# Side-chain edits in a nanobody designed against a DUF7878 domain

The starting design is a 113-residue nanobody modelled against a largely helical patch of a DUF7878 domain-containing protein from a Chloroflexota bacterium. All structures and binding outcomes described here come from computation, not measurement.

Target sequence: MISIDFRDARIDGRRPTERHEVLLRIVARLVVTDDGTELFAESEFPIVELAQHLWRWLRVGAVNNSGFTYKSMESEQEDLLWFARESDGWSIGSADRKIAAGVRLEEIRTASERFVDRVSVEIPGSLGVPVRDVIVGS

Starting design: QVQLQESGGGLVQPGGSLRLSCAASGTNVVILFAGWYRQAPGKERELVASIFLKLRTKYAESVEGRFTISRDNVKNTLYLQMNSLKPEDTAMYYCRDEDTDSWGQGTQVTVSS

A model of the two together, with the target as the first chain:
């Protein structure tokens, strides 16, 4: 079963004072596993921004069987994490690297929901609001 | 924009049960963070229950153990199961999509002998 997790979350630099800083400066080691086997890991990953992008996809994209792409607003790297629909399942990847193939959409949705919930609960609020409000808020 | 419509209110005796529904329509949008609120005459609107994704629910202390919030993603509908109703539960009940700050028009619940 696919899981999207993080480890060693921290603030990169000074405490955030603005919303965009909360999105970008809370970083962690992002980890994708299948039944506990590590398939992908990336350090310095902006997990709050990723959670916001996953929230938007869960709300609209997933229900319409649309793909997912995450591009950080601080990086010119394209597609730091993506989900793509293929003829016999879904794939998960990062940039040009395919991490997993033949995955069910339900597994990806469940992993994404758990990730968003975990970030929302475990990452301490800044700016006088919970991180959940940054993820959900427009 | 999401359009919300409550139903399922009515008159019920103390100790009875009702199930409120909130149907969401307008676009292919799933309600992932939502709540039920109520307002009795002369009082401020108060949160009764909320649900975040499928994973986290929160309840007002006065209804905990008696009310249950849930979602049906296929029907895109939010529910509030209300058991062991008391006269103090009498109010207009509203659903709210917390993501877009959209409200329904409300459904009246009256608990009376």

Residues are numbered sequentially along each chain. The binder's Leu32, Phe33, Phe52 and Leu53 gather around the target's Trp55. In CDR1, binder Asn28 hydrogen-bonds to target Asn64, and binder Val30 pairs its backbone with that of target Arg59. Salt bridges link Arg56 of CDR2 to target Asp117, and Asp97 and Asp99 of CDR3 to target Arg59.

Each mutant is compared with the parent, the best design up to that point.

## V29W and R56K

With V29W and R56K, predicted affinity falls sharply. In the parent, binder Val29 only grazes target Arg59 and Val60, while binder Arg56 lies against target Asp117 and Val121, forming a salt bridge with the aspartate. The mutant has no reliable pose, so the bulky tryptophan and shorter lysine cannot be judged separately.

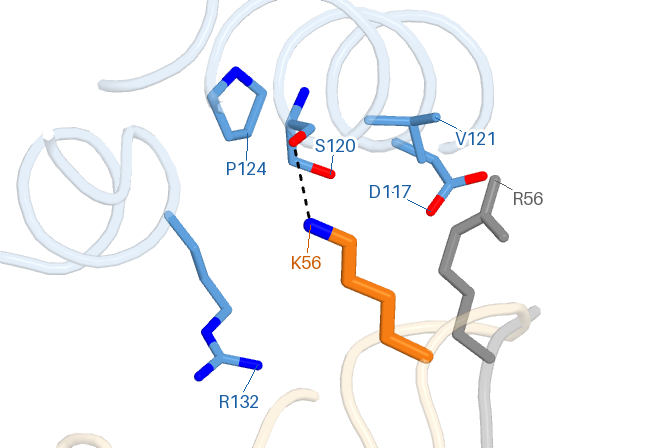
R56K near target Asp117, Val121 and Arg132, with the old side chain gray, the new one orange and target residues blue. Only one of the repeated predictions is pictured each time, with dashes for its possible hydrogen bonds; the text follows the consensus of the predictions, so the two can differ.

## L53I

L53I reduces predicted binding. The binder's Leu53 sits among target Trp55, Glu113, Val116 and Asp117, whereas the isoleucine mutant cannot be placed with confidence. The two residues are isomers, which suggests that branching next to the backbone suits this site less well.

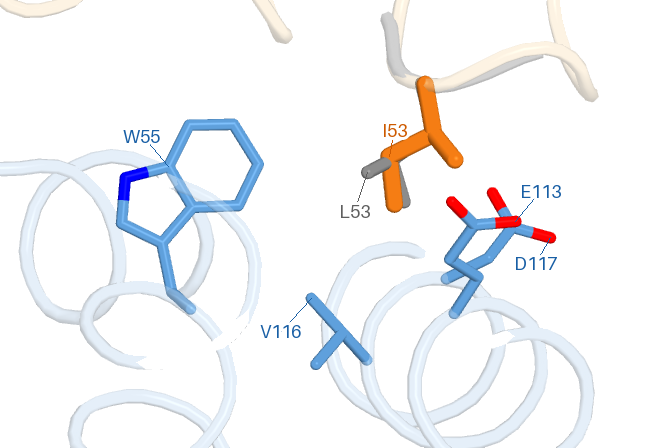
L53I among target Trp55, Glu113, Val116 and Asp117.

## V29I and D99E

The V29I and D99E mutant is predicted to bind more tightly and becomes the parent. Binder Ile29 now rests against target Arg59. Binder Glu99 keeps the aspartate's hydrogen bond to target Trp55, its salt bridge to Arg59 and its packing, and adds a salt bridge to the target's Arg56. Greater reach may help at either position. Elsewhere, binder Asn28 engages target Val63 and Asn64 more fully, while binder Phe33 loses target Arg132 and Val136.

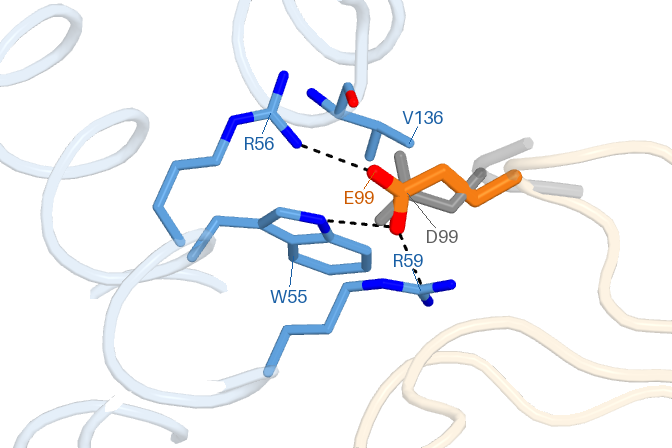
D99E beside target Trp55, Arg56, Arg59 and Val136.

## N28L

The predicted effect of N28L is negative. Binder Asn28 hydrogen-bonds to target Asn64 and to the backbone of Val63, and packs against both. Leucine is similar in size but has no polar group, and it merely brushes this loop. The missing amide is the likely cause.

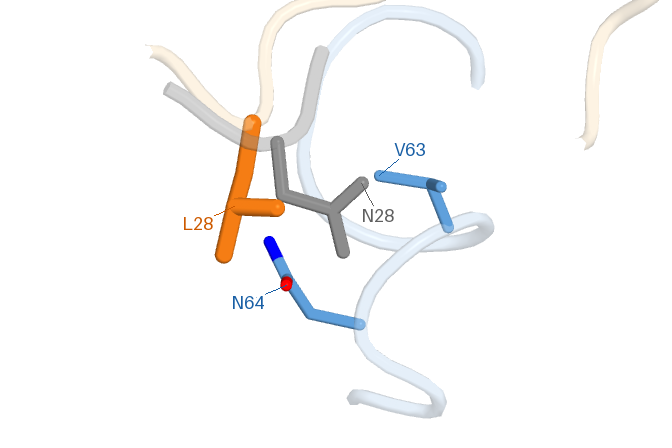
N28L beside target Val63 and Asn64.

## I29Y, R56Y and T100W

Together, I29Y, R56Y and T100W give a much poorer predicted binder. Binder Tyr29 still contacts target Arg59, and binder Trp100, like the threonine, hardly reaches it. Binder Tyr56 trades the salt bridge to target Asp117 for packing on Arg132, and binder Asn28 loses a hydrogen bond to target Asn64. The added rings seem to offer little for these losses.

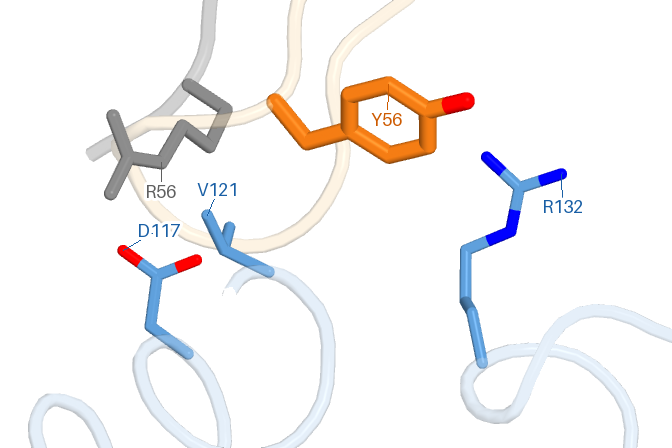
R56Y near target Asp117, Val121 and Arg132.

## I29V, V30T and F52Q

Predicted binding is greatly reduced by I29V, V30T and F52Q, and no dependable pose emerges. The edits shorten binder position 29, put a hydroxyl where binder Val30 meets target Val63, and remove the ring that lies against target Trp55, Ser120 and Arg132. Losing that ring is a plausible cause, though not an isolated one.

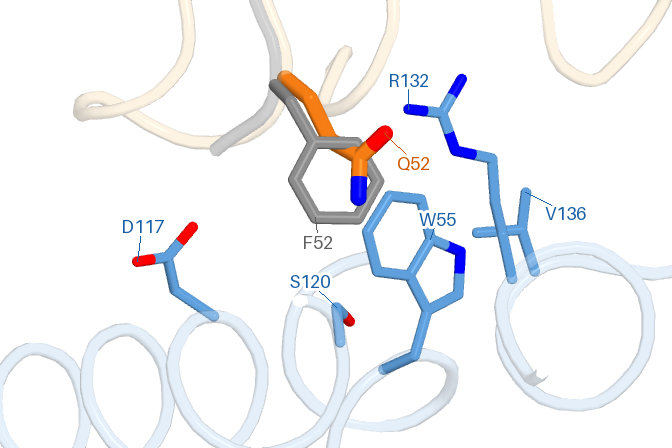
F52Q near target Trp55, Ser120 and Arg132.

## I29Q, L53V and L55N

Combining I29Q, L53V and L55N makes predicted affinity fall steeply, leaving the binder's placement uncertain. All three parent residues provide nonpolar contact: Ile29 with target Arg59, Leu53 with the site beside target Trp55, and Leu55 with target Arg114 and Asp117. Smaller or more polar replacements may thin this packing.

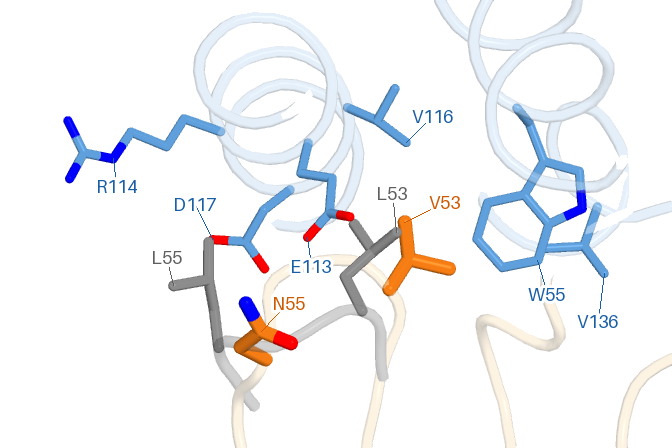
L53V and L55N, laid onto the parent's pose, near target Trp55, Arg114, Val116 and Asp117.

## F52Y

F52Y improves predicted binding and is carried forward. Binder Tyr52 keeps the phenylalanine's packing against target Trp55, Ser120 and Arg132, and gains a hydrogen bond to Ser120. The added hydroxyl probably explains the benefit, which comes even though binder Leu55 loses touch with target Arg114 and Asp117.

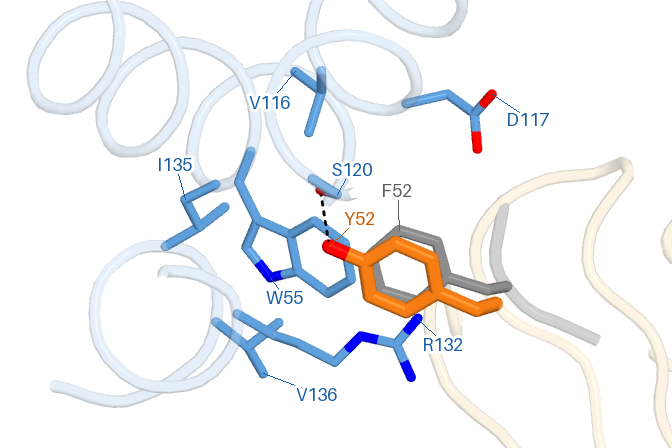
F52Y among target Trp55, Ser120 and Arg132.

## I29V, V30N and L55Q

The mutant bearing I29V, V30N and L55Q is predicted to bind far more weakly. In the parent, binder Ile29 and Val30 cover target Arg59 and Val63, while binder Leu55 has no stable partner. Less nonpolar surface in CDR1 could be responsible, but without a credible pose this remains conjecture.

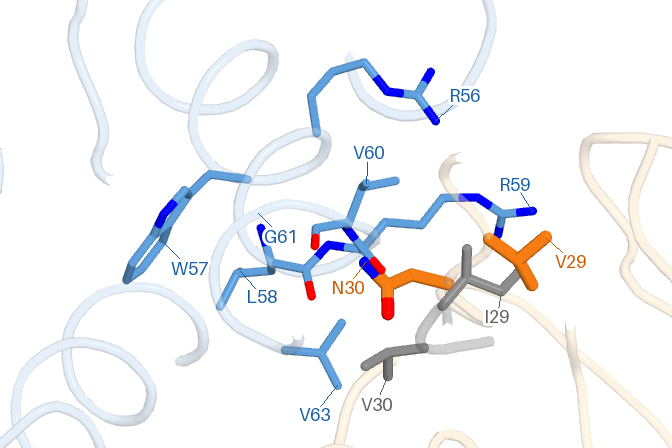
V30N and I29V, laid onto the parent's pose, near target Arg59, Val60 and Val63.

## F33L, Y52H and T100V

F33L, Y52H and T100V yield a poorer predicted binder. Binder Leu33 still meets target Trp55, and binder position 100 stays peripheral. The clearest loss is at binder His52, whose smaller ring retains Trp55 but gives up target Ser120 and Arg132. That probably outweighs binder Leu55 regaining target Arg114 and Asp117.

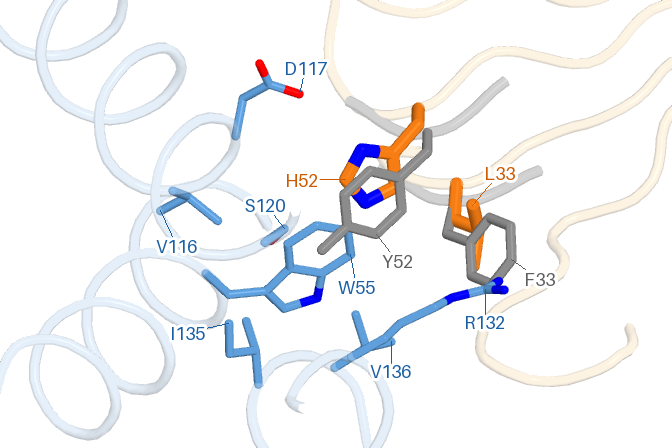
Y52H and F33L near target Trp55, Ser120, Arg132 and Val136.

## N28I, V30N and L53I

Predicted affinity falls with N28I, V30N and L53I. Binder Ile28 touches target Val63 but lacks the asparagine's hydrogen bonds, while binder Asn30 preserves the backbone pairing with target Arg59. Binder Ile53 contacts target Glu113 in place of Asp117. The result agrees with the single edits at positions 28 and 53, despite a new salt bridge from binder Lys54 to target Glu113.

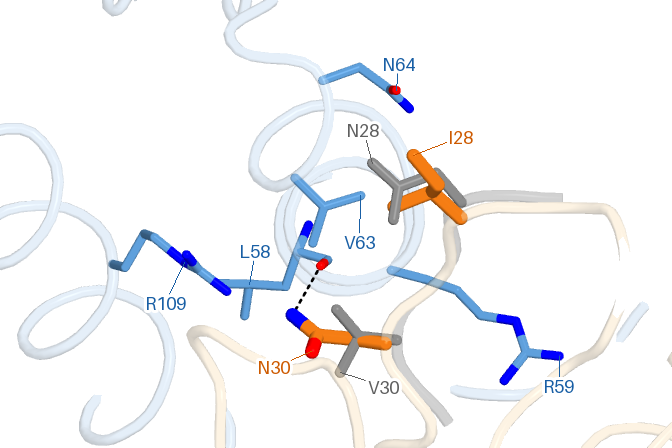
V30N and N28I near target Arg59, Val63 and Asn64.

## F33M, L55Q and R56T

Predicted binding is improved by F33M, L55Q and R56T, and this mutant becomes the parent. The binder's flexible Met33 reaches target Val136 as well as Trp55. Binder Gln55 hydrogen-bonds to target Asp117 and Arg132, where leucine had no lasting contact. Binder Thr56 gives up the arginine's salt bridge and packing, so these are dispensable here, perhaps because Gln55 now engages Asp117. No single edit can be credited.

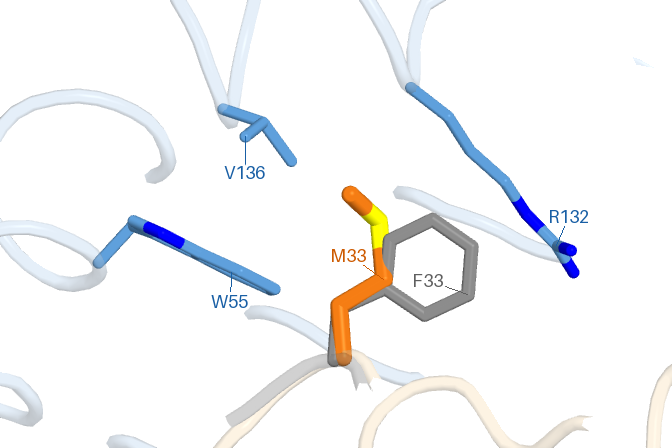
F33M near target Trp55, Arg132 and Val136.

## L53V and D97E

L53V with D97E has a strongly negative predicted effect. Binder Glu97 maintains the salt bridge to target Arg59, but the shorter Val53 loses target Val116 and Asp117. Binder Met33 also comes away from target Trp55 and Val136. An underfilled site at position 53 may loosen the whole cluster, although the glutamate could contribute.

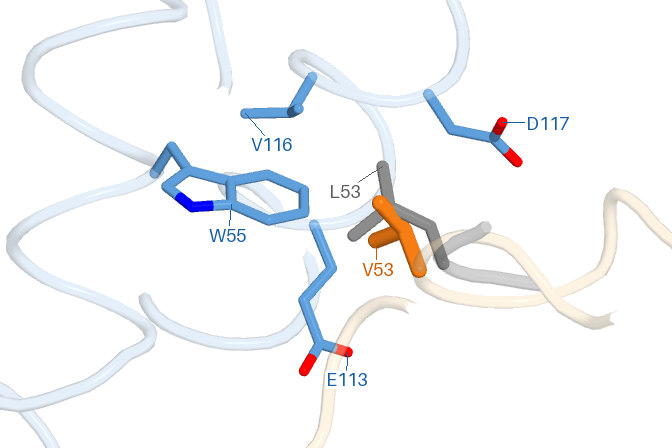
L53V among target Trp55, Glu113, Val116 and Asp117.

## L32G and Q55D

With L32G and Q55D, the nanobody is predicted to bind much more weakly and finds no convincing pose. Glycine removes the binder side chain that packs against target Trp55, Leu58 and Arg59. Aspartate puts a negative charge where binder Gln55 hydrogen-bonded to target Asp117. Either a cavity or repulsion could account for the result.

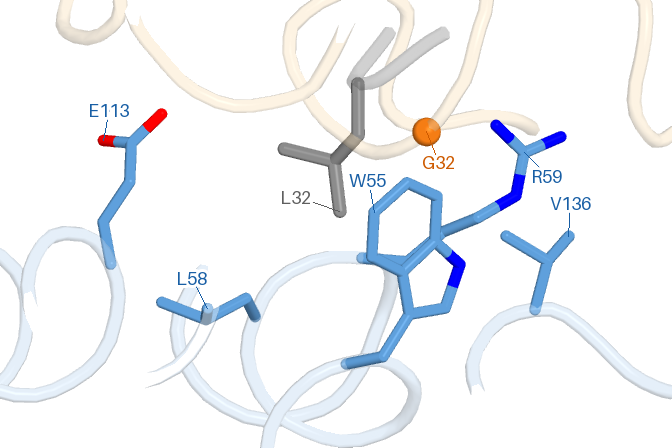
L32G, laid onto the parent's pose, near target Trp55, Leu58 and Arg59.

## L53E

L53E alone reduces predicted binding severely. No trustworthy pose is obtained, but the parent suggests a reason. A carboxylate replacing binder Leu53 would lie against the target's nonpolar Trp55 and Val116, and between its acidic Glu113 and Asp117.

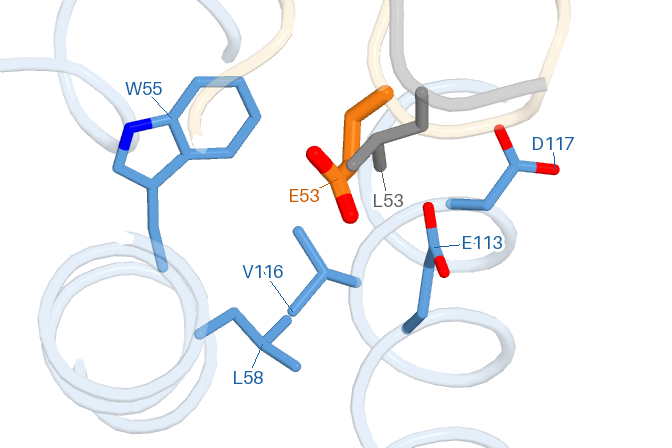
L53E, laid onto the parent's pose, among target Trp55, Glu113, Val116 and Asp117.

## N28S, L53V and D97T

A far poorer predicted binder, with an unresolved pose, results from N28S, L53V and D97T. Serine may be too short for binder Asn28's bonds to target Val63 and Asn64, valine offers less packing beside target Trp55, and threonine cannot replace binder Asp97's salt bridge to target Arg59. Their separate costs are unknown.

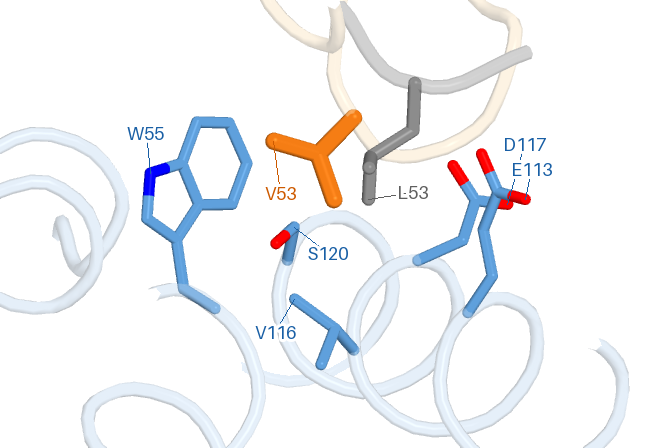
L53V, laid onto the parent's pose, near target Trp55, Glu113, Val116 and Asp117.

## Q55H

Q55H leaves predicted binding essentially unchanged, and the parent is retained. Binder His55 makes no persistent contact, so the glutamine's hydrogen bonds to target Asp117 and Arg132 disappear at little apparent cost. They may be worth little because water competes for the same groups.

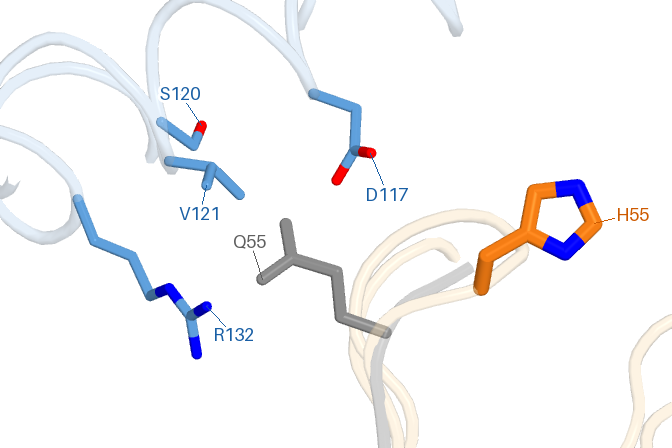
Q55H near target Asp117 and Arg132.

## K54H

Predicted affinity is about the same with K54H, which is not carried forward. Binder Lys54 lies near the like charge of target Arg114, whereas histidine only skims target Glu113. Relieving that possible repulsion brings no evident benefit.

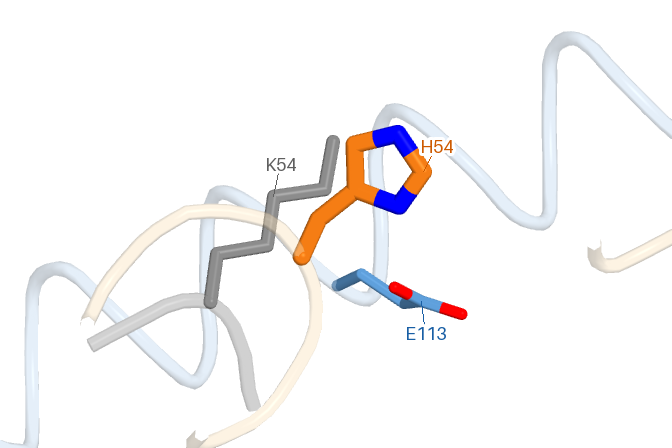
K54H beside target Glu113.

## The final design and what the target favors

The best design carries V29I, F33M, F52Y, L55Q, R56T and D99E. It is predicted to bind far more tightly than the start, although its modelled interface is only moderately confident.

Final design: QVQLQESGGGLVQPGGSLRLSCAASGTNIVILMAGWYRQAPGKERELVASIYLKQTTKYAESVEGRFTISRDNVKNTLYLQMNSLKPEDTAMYYCRDEETDSWGQGTQVTVSS

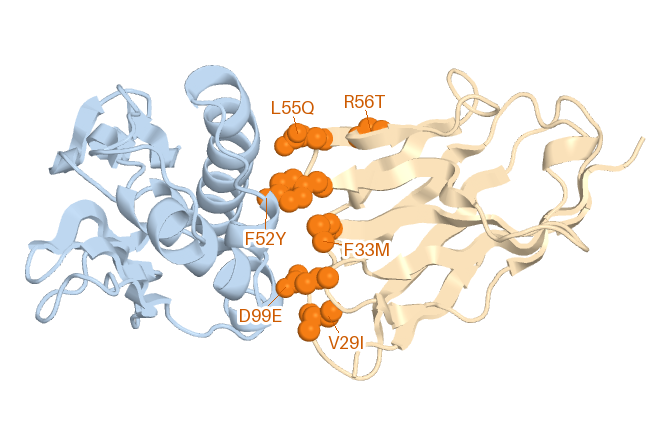
The final complex, with the target pale blue, the binder pale orange and side chains that differ from the start as orange spheres.

The predictions favor close nonpolar packing around target Trp55, supplied by binder Leu32, Met33, Tyr52 and Leu53. Single edits give the firmest evidence: position 53 prefers leucine to isoleucine or glutamate, and position 52 prefers tyrosine, whose hydroxyl can reach target Ser120. Binder position 28 likewise favors asparagine, which hydrogen-bonds to the target loop at Val63 and Asn64.

Target Arg59 forms a second anchor. The preferred arrangement surrounds it with binder Ile29, the backbone of Val30 and the acidic Asp97 and Glu99, though none of these was edited alone. Binder positions 54 and 55 appear more tolerant, and position 56 need not be charged when accompanied by Met33 and Gln55.

The predictions argue against short, β-branched or acidic side chains at binder position 53 and nonpolar ones at 28. On the weaker evidence of combined edits, they also discourage smaller side chains at 32 and 52 and large aromatics at 29.